Mutations in an antibody Fv against a streptococcal phosphatase

The target, phosphorylated carbohydrates phosphatase from Streptococcus: MDTYDLPWNFDQTLEKVYELEARILARGVNLKKGAKNLLAFLEREGISIALATSSVESRARMILDSNGILSLFDHLVFAKDVKRSKPYPDIFLKACRDLNVLPENCLVLEDSEAGIEAAYRAGIPVICIPDLKIPAQSFLNKTEQVFQDLDAVRDYLECKKENQ

The starting antibody Fv: VH: EVQLQQSGAEIVRSGASVKLSCAASGFTLANFYVHWVKQRPEQGLEWIGWIFPRSGVAAYAPKFQGKATMTADTSSNTAYLQLSRLTSEDTAVYFCNGYRYVPSGDLIDYWGQGTTLTVSS VL: DVLMTQTPLSLPVSLGDQASISCRSSQSLLLIDGDNWLEWYLQKPGQSPKLLIYKASNRFSGVPDRFSGSGSGTDFTLKISRVEAEDLGVYYCFQTFQSPLTFGGGTKLEIK

Predicted complex (target, then binder):
């Protein structure tokens, strides 16, 4: 049987270190739907979480702290911490180095074309959760999955856990 | 064997709605973009949109916004195209296409056989 | 929207001839990764489209090596080095650079 399922097996999502763009978690100062539920799930599963965001450090910290989620992150990387911004892979690769993990053992959650490209160039699998607009097809073609919101991501991960 | 099997030909009255199906066998549809493509008699190909069945995320060409509704049922491995308020302009062959780039950078591309829709007055 | 313009609309050939089909996009399809998000399809009468070329120059699995794609940015070419009877039909370029995704108008390859 010659099935053309994906040759890359995405079965180990619960064993990866997650690298998150801050924009997928919050709009302005308020969290997006499903942000706390997803982060709580990842914490319960013992999954390490890093922030790798284009956002200004002081604002990102303030938003995460005021929403009670800053302490859930094991590491924070900001645009100022790297020489080249997204779409260059620098920010995601720095997060990998700081956590001493290989890029293939990480998973990026992103909403933007530049972020998708950065993860792709870093050799890190990426899931897209579009915000106000869906990224261009050429970028979506580089992602593993696309989900409408963070609750959908959590549901997908719970389904994979239950089938283990 | 990999196959996208589309539903049979339809003759439908003007003003009605129709729901066309595209059933995958030999592969998991949830991991593919499903594109829908329209071809009027003796005319070119028009892209309607795509849906990603695992999540239901979809994109539509502006011409088909409000005309077409794409859905999918991952448990039955089937995608659907609903067309509403049918007119003679909707008389066409409709193709489904399973479309996915794998991590190697290669493209996987499967086409259904097409469904002929005839809208009668 | 990205407008895709194919020329010629009709291309009469004799079997064994070289054929060349042009596709021009209203904006660049070249992504910063170096890939051009342009595909070529062949549709034979009564059949669904079949993929020939992806990313402008990569032959799809099972496609004969007489088919080749070239070009970058806004100008793309599909060449058939020795036309065979099975190559007759309508050729479409298709951009997957951004939504809405768009086909060219088609080029009919037919016997002279």
């Amino acid at each position: 049987m010659d099935t053309y399922d994906l040759p890359w097996n995405f079965d180990q999502t619960l064993e990866k270190v997650y690298e998150l763009e801050a924009r997928i978690l919050a709009r302005g100062v308020n969290l997006k739907k499903g942000a706390k539920n997803l982060l709580a799930f990842l914490e319960r599963e013992g999954i390490s979480i890093a922030l790798a965001t284009s956002s200004v450090e002081s604002r990102a910290r303030m938003i995460l702290d005021s929403n009670g989620i800053l302490s859930l992150f094991d590491h924070l990387v900001f645009a100022k911490d790297v020489k080249r911004s997204k779409p260059y892979p620098d920010i995601f690769l720095k997060a990998c180095r700081d956590l001493n993990v290989l890029p293939e053992n990480c998973l990026v959650l992103e909403d933007s074309e530049a972020g998708i490209e950065a993860a792709y160039r870093a050799g890190i699998p990426v899931i897209c959760i579009p915000d106000l607009k869906i990224p261009a097809q050429s970028f979506l073609n580089k992602t593993e999955q696309v989900f409408q919101d963070l609750d959908a991501v959590r549901d997908y991960l719970e389904c994979k856990k239950e089938n283990q | 064997e990999v196959q996208l099997q589309q539903s049979g030909a339809e003759i439908v009255r003007s003003g009605a709605s129709v729901k066309l199906s595209c059933a995958a066998s030999g592969f998991t549809l949830a991991n593919f973009y499903v594109h829908w493509v329209k071809q009027r008699p003796e005319q070119g190909l028009e892209w309607i949109g795509w849906i990603f069945p695992r999540s239901g995320v979809a994109a539509y060409a502006p011409k088909f916004q409000g005309k077409a509704t794409m859905t999918a049922d991952t448990s039955s491995n089937t995608a659907y195209l609903q067309l509403s308020r049918l007119t003679s302009e909707d008389t066409a062959v409709y193709f489904c296409n399973g479309y996915r780039y794998v991590p190697s950078g290669d493209l996987i591309d499967y086409w259904g056989q097409g469904t002929t829709l005839t809208v009668s007055s | 929207d990205v407008l895709m313009t194919q020329t010629p609309l009709s291309l009469p050939v004799s079997l064994g001839d070289q054929a060349s089909i042009s596709c021009r996009s209203s904006q660049s399809l070249l992504l910063i990764d170096g890939d051009n998000w342009l595909e070529w399809y062949l549709q034979k009468p009564g059949q669904s489209p079949k993929l020939l070329i992806y990313k402008a120059s990569n032959r799809f699995s099972g496609v004969p090596d007489r088919f080749s794609g070239s070009g970058s940015g806004t100008d793309f070419t599909l060449k058939i080095s020795r036309v065979e009877a099975e190559d007759l039909g309508v050729y479409y370029c298709f951009q997957t650079f951004q939504s809405p995704l768009t086909f060219g108008g088609g080029t009919k390859l037919e016997i002279k």

Binder residues carry the prefix VH or VL, and residues without a prefix belong to the target. Numbering runs sequentially along each chain and follows no antibody scheme. All structures and binding effects described here were computed, and none was measured.

The site centered on a target helix, Q137 to K142, and the nearby strand, Q145 to F147. In the starting model, VL loops lay against the helix, CDR-H2 lay along the strand, and CDR-H3 reached E144 between them as well as P7 and W8 near the N terminus. CDR-L1 also extended toward P87 and E117. Each variant was made from the best design so far, called the reference, and compared with it. The starting design was the first reference.

VL W37Y was a far poorer predicted binder. The CDR-L1 tryptophan had rested against S138 and N141 on the helix, and the variant could not be placed on the target with confidence. Tyrosine is also aromatic, so the result suggested that the breadth or shape of the indole ring mattered.

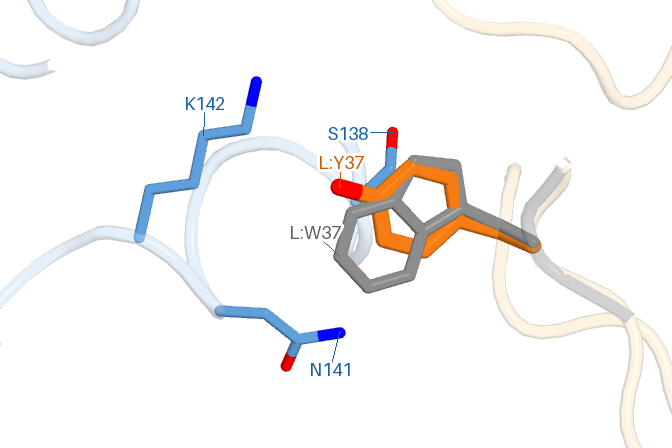
VL W37Y, overlaid on the reference pose near S138, N141 and K142, with the old side chain gray, the new one orange and target residues blue. Each close-up shows one of several predicted models, with close polar atoms joined by dashes; the description keeps to bonds found in a majority of the models.

VH F27S ranked far worse. This CDR-H1 phenylalanine had only grazed T3 and Y4, so its target contacts did not explain why the variant lacked a reliable binding mode. An aromatic residue here often supports the fold of the loop, a role that serine may have been too small to fill.

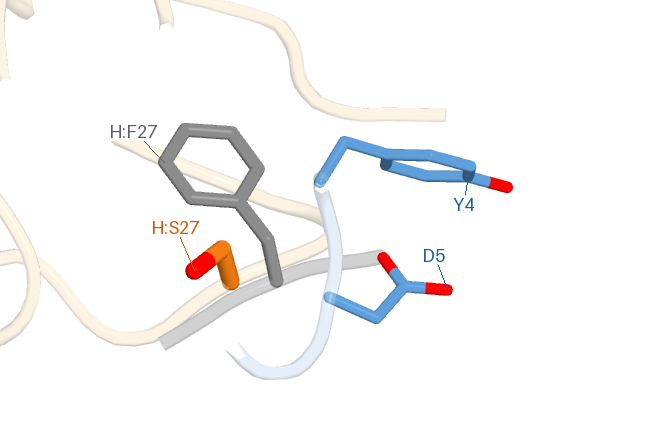
VH F27S with target residues Y4 and D5.

For VH R54D, the predicted effect was strongly negative. The CDR-H2 arginine had hydrogen-bonded to Q145 and lain against F147 and Y156. Aspartate is much shorter, has the opposite charge and cannot donate a side-chain hydrogen bond. Any of these differences could account for the failure to obtain a convincing complex.

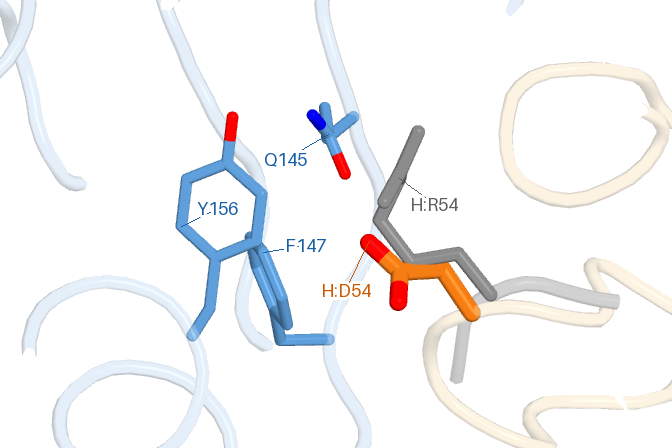
VH R54D beside Q145, F147 and Y156.

VH Y33L greatly reduced predicted binding. The CDR-H1 tyrosine had contacted V146 on the strand, and with leucine the position of the Fv became uncertain. Leucine is ordinarily a good partner for valine, so hydrophobicity alone appeared insufficient. The flat ring, its reach or its hydroxyl may have been needed.

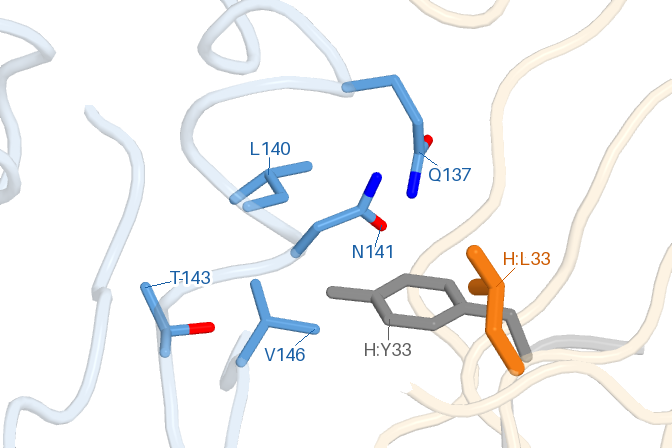
VH Y33L, overlaid on the reference pose, among Q137, L140, N141 and V146.

VH S55R was computed to be highly unfavorable. The serine had sat against F147, hydrogen-bonding to the backbone of V146 while its own backbone bonded to Q148. No dependable arrangement emerged for the variant. A short hydroxyl side chain lets a loop approach a strand closely, and arginine probably could not preserve that fit.

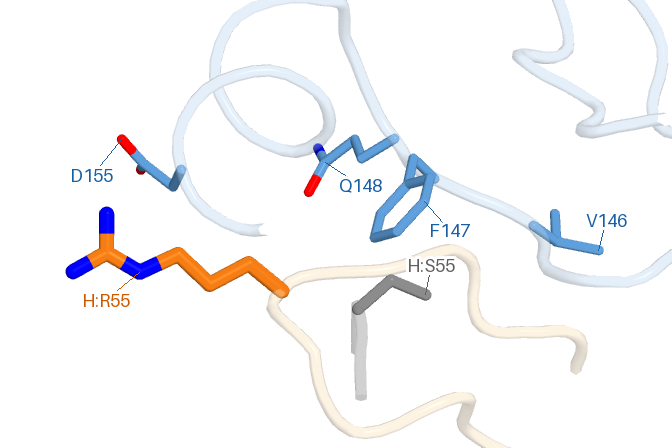
VH S55R near V146, F147, Q148 and D155.

With VH R100L, the Fv was a much poorer predicted binder. The CDR-H3 arginine had formed a salt bridge with E144 and a hydrogen bond to its backbone. Leucine's side chain can supply neither, which plausibly explained why the model no longer settled on a binding mode. The starting design remained the reference.

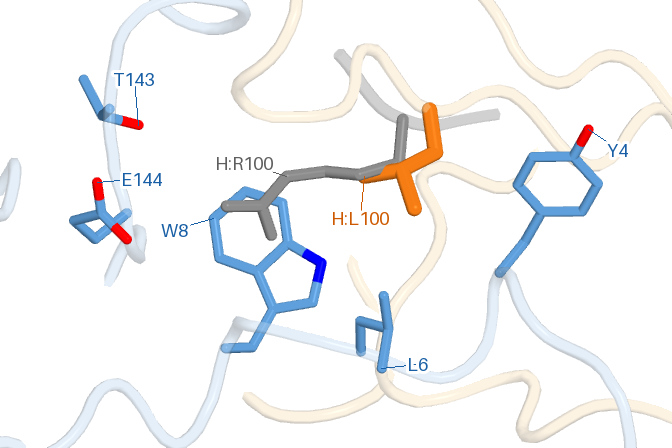
VH R100L with W8, T143 and E144.

VL I32P ranked better and became the reference. The isoleucine had leaned on P87 and E117, whereas the proline made only glancing contact with R121. Added contact therefore did not explain the gain. Proline restricts the backbone and may have steadied CDR-L1 in a useful shape.

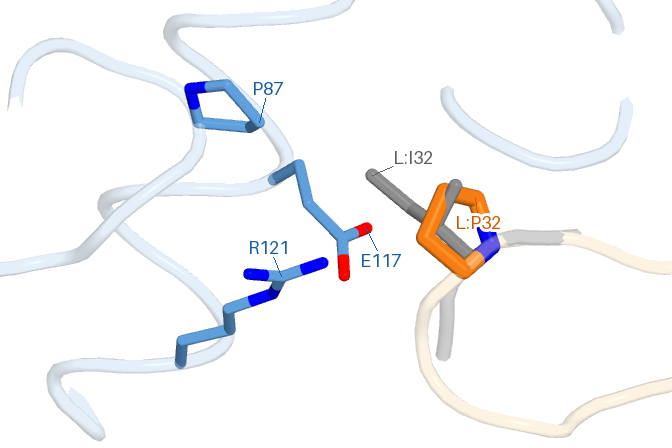
VL I32P facing P87, E117 and R121.

The predicted effect of VH N31V/A58T/V102P was strongly negative. In the reference, VH N31 had touched L6, VH A58 had brushed I134, and VH V102 had rested on W8. The variant gave no trustworthy complex. Proline might have distorted CDR-H3, or the new branched side chains might have crowded their loops, but the loss could not be assigned to any one mutation.

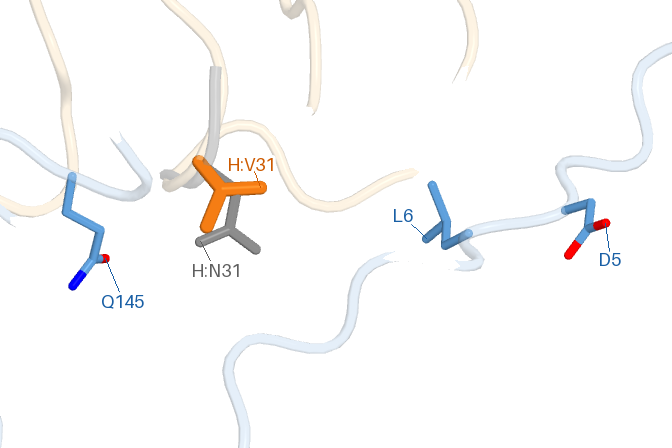
VH N31V near D5, L6 and Q145.

VH R54F also ranked far worse. The arginine had still been bonded to Q145 and in contact with F147 and Y156, and its replacement left the docking unresolved. Phenylalanine might seem suited to such aromatic neighbors. Since both it and aspartate fared badly, the position more likely depended on arginine's combination of flexible reach, positive charge and hydrogen-bond donation.

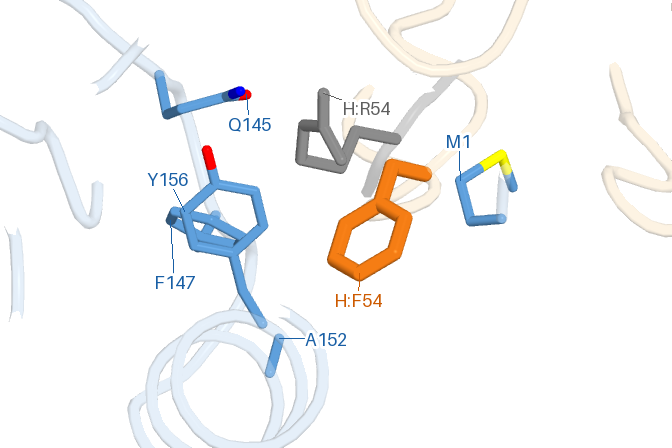
VH R54F among Q145, F147, A152 and Y156.

Predicted binding was improved by VH V102F together with VL T96I/S99N, and all three mutations were carried forward. VH F102 met W8, as the valine had. VL I96 kept the main-chain hydrogen bond with S138, bonded further to that residue through its backbone, and added packing against Q137 and S138. VL N99, replacing a serine with no lasting target contact, hydrogen-bonded to the backbone of I134 and touched A136.

The surrounding interface shifted too. Q137 left VH W50 and hydrogen-bonded to VH H35, VH Y33 gained contact with Q137 and L140, and VH N31 lost L6. A closer fit around the start of the helix was a reasonable explanation, although no mutation was tested alone.

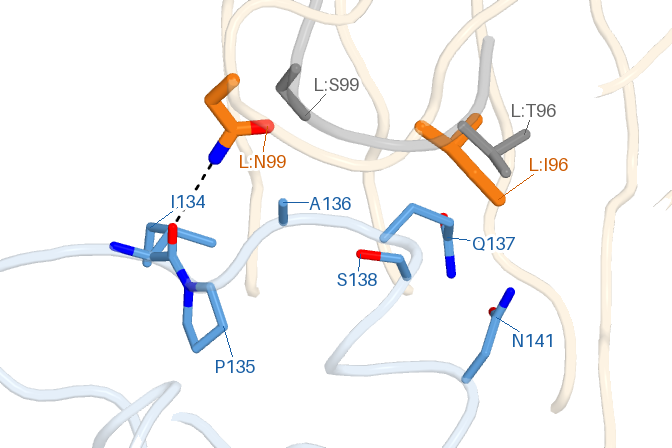
VL T96I/S99N alongside I134, A136, Q137 and S138.

VH Y33E was computed to be very unfavorable. The tyrosine by now touched Q137, L140 and V146, spanning helix and strand, and the glutamate variant had no well-defined placement. Burying a charge against leucine and valine is costly. Because uncharged leucine had also fared badly here, loss of the tyrosine's shape was the simpler shared explanation.

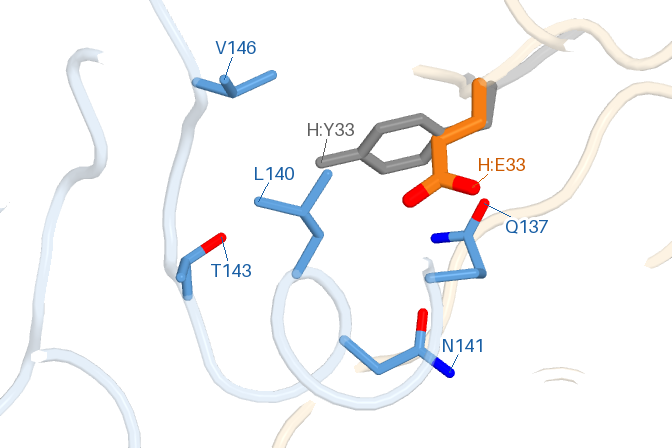
VH Y33E, overlaid on the reference pose, near Q137, L140 and V146.

VL F97T was a better predicted binder and became the reference. The phenylalanine's contribution had been a backbone hydrogen bond to S138, while the threonine only skimmed A136, S138 and F139. Elsewhere, VL P32 gained packing against P87 and R121. The local contacts did not explain the improvement, but removing a bulky ring from CDR-L3 may have let neighboring CDR-L1 settle closer to the target.

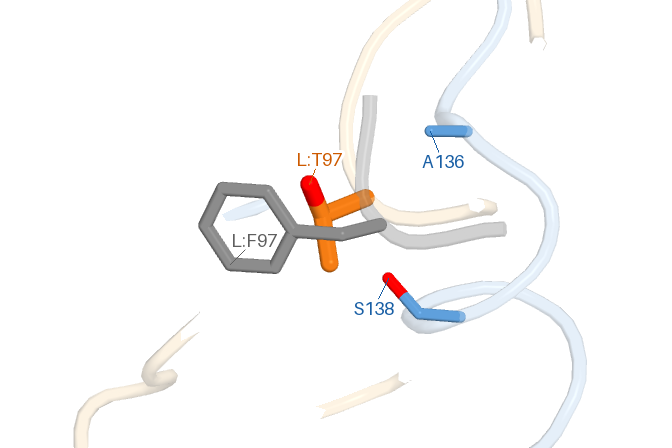
VL F97T next to A136 and S138.

VH F102M left predicted binding essentially unchanged and was not kept. In this reference the phenylalanine lay against L6 and P7, whereas methionine contacted W8. VH R100 and VH P103 also picked up W8, and VH P103 lost K142. CDR-H3 seemed to have traded one set of packing interactions for another of similar worth.

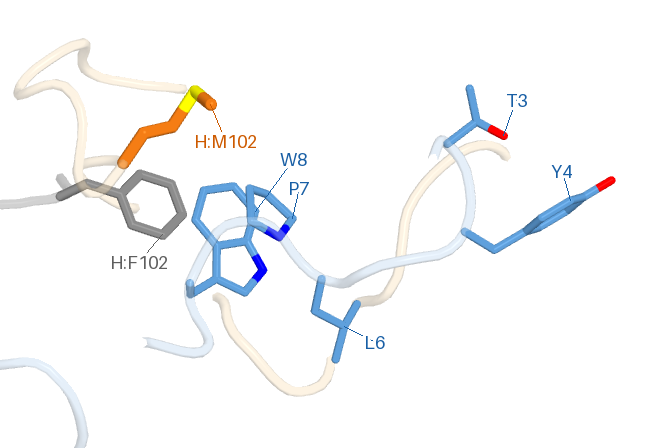
VH F102M with L6, P7 and W8.

VH Y99S ranked about the same as the reference, which stayed in place. The tyrosine had contacted Q137 and hydrogen-bonded to N141, while serine made no persistent contact. VL L101 gained contact with Q137, but VH P103 lost K142 and VL P32 lost P87. The new contact may have partly compensated. Even so, a residue that looked well engaged proved dispensable in the prediction.

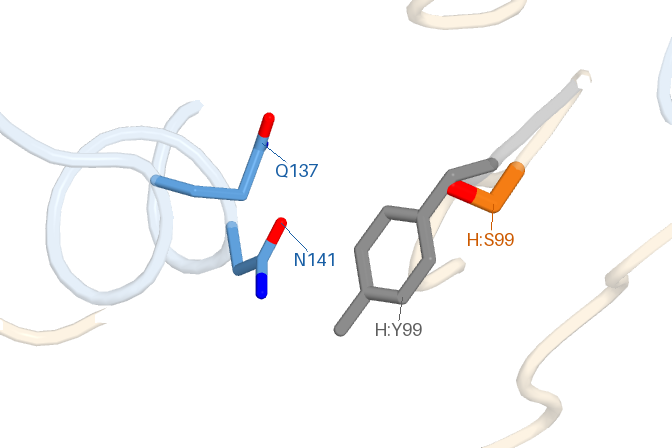
VH Y99S beside Q137 and N141.

The predicted effect of VH Y101N with VL P32S/I96T was neutral, and the set was not adopted. VH N101 touched N141 as the tyrosine had. VL S32 replaced proline's packing against P87, E117 and R121 with hydrogen bonds to E117 and R121. VL T96, the original residue, retained contact with Q137 and the backbone bonds to S138, and VH R54 regained Y156. These positions appeared to accept polar alternatives, though gains and losses could have canceled.

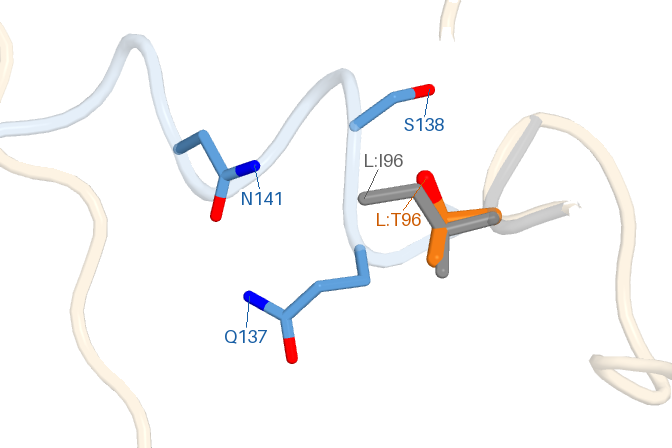
VL I96T near Q137, S138 and N141.

VH G56E was computed to be neither favorable nor unfavorable, so glycine stayed. Both residues hydrogen-bonded to Q148 through the backbone, an interaction that needs no particular side chain and probably accounted for the tolerance. VL D33 lost contact with Y120 at no evident cost.

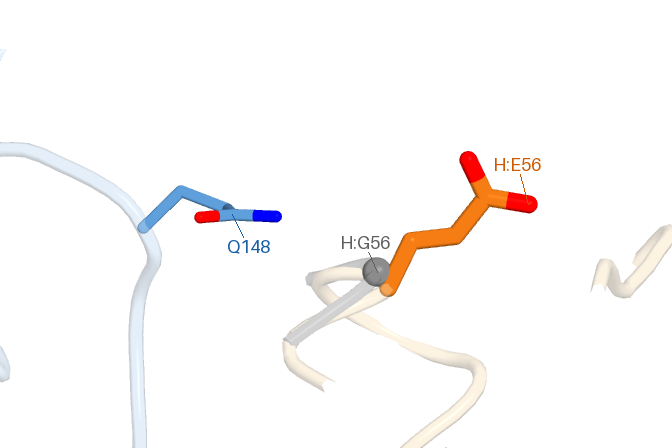
VH G56E beside Q148.

Predicted binding was sharply reduced by VH G26I/Y33K/V57M. VH G26 had made no stable target contact, VH Y33 had touched Q137, L140 and V146, and VH V57 had lain along V146, F147 and Q148. The variant could not be docked reliably. Earlier results made the loss of VH Y33 a likely cause, but the other two mutations could also have contributed.

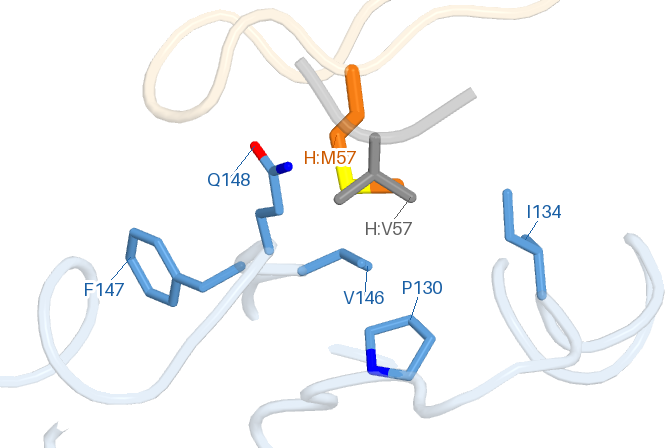
VH V57M with I134, V146, F147 and Q148.

The best design overall was the reference established by VL F97T. It carried VH V102F and VL I32P/T96I/F97T/S99N, ranked far better than the start, and had a confidently predicted interface.

Its sequence: VH: EVQLQQSGAEIVRSGASVKLSCAASGFTLANFYVHWVKQRPEQGLEWIGWIFPRSGVAAYAPKFQGKATMTADTSSNTAYLQLSRLTSEDTAVYFCNGYRYFPSGDLIDYWGQGTTLTVSS VL: DVLMTQTPLSLPVSLGDQASISCRSSQSLLLPDGDNWLEWYLQKPGQSPKLLIYKASNRFSGVPDRFSGSGSGTDFTLKISRVEAEDLGVYYCFQITQNPLTFGGGTKLEIK

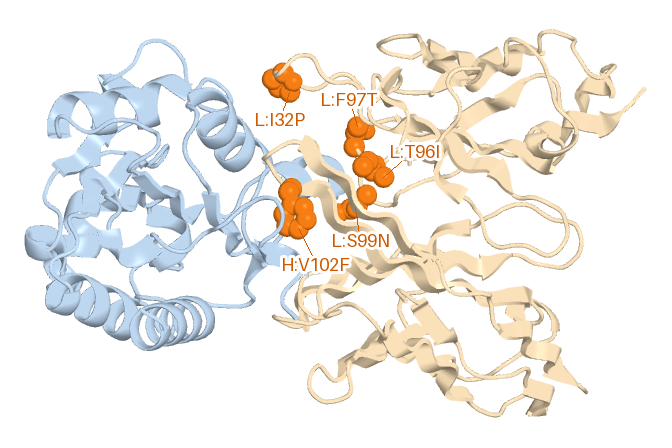
The whole final complex, with the target pale blue, the binder pale orange and side chains that differ from the start as orange spheres.

Taken together, the predictions favored a binder that held both the helix and the strand while preserving its original anchors. These were tyrosine at VH 33 across Q137, L140 and V146, tryptophan at VL 37 against S138 and N141, arginine at VH 54 for Q145 and F147, a small serine at VH 55 for the strand backbone, and arginine at VH 100 for E144. They also favored keeping phenylalanine at VH 27, possibly for loop support.

Predicted gains came from positions around those anchors. Proline at VL 32 and threonine at VL 97 each helped as single mutations, while phenylalanine at VH 102, isoleucine at VL 96 and asparagine at VL 99 helped as a group. There was room for methionine at VH 102, serine at VH 99 or glutamate at VH 56, without benefit. The predictions argued against shrinking the key aromatic residues or replacing them with charges, exchanging either arginine for an acidic or purely hydrophobic side chain, and putting a bulky residue at VH 55.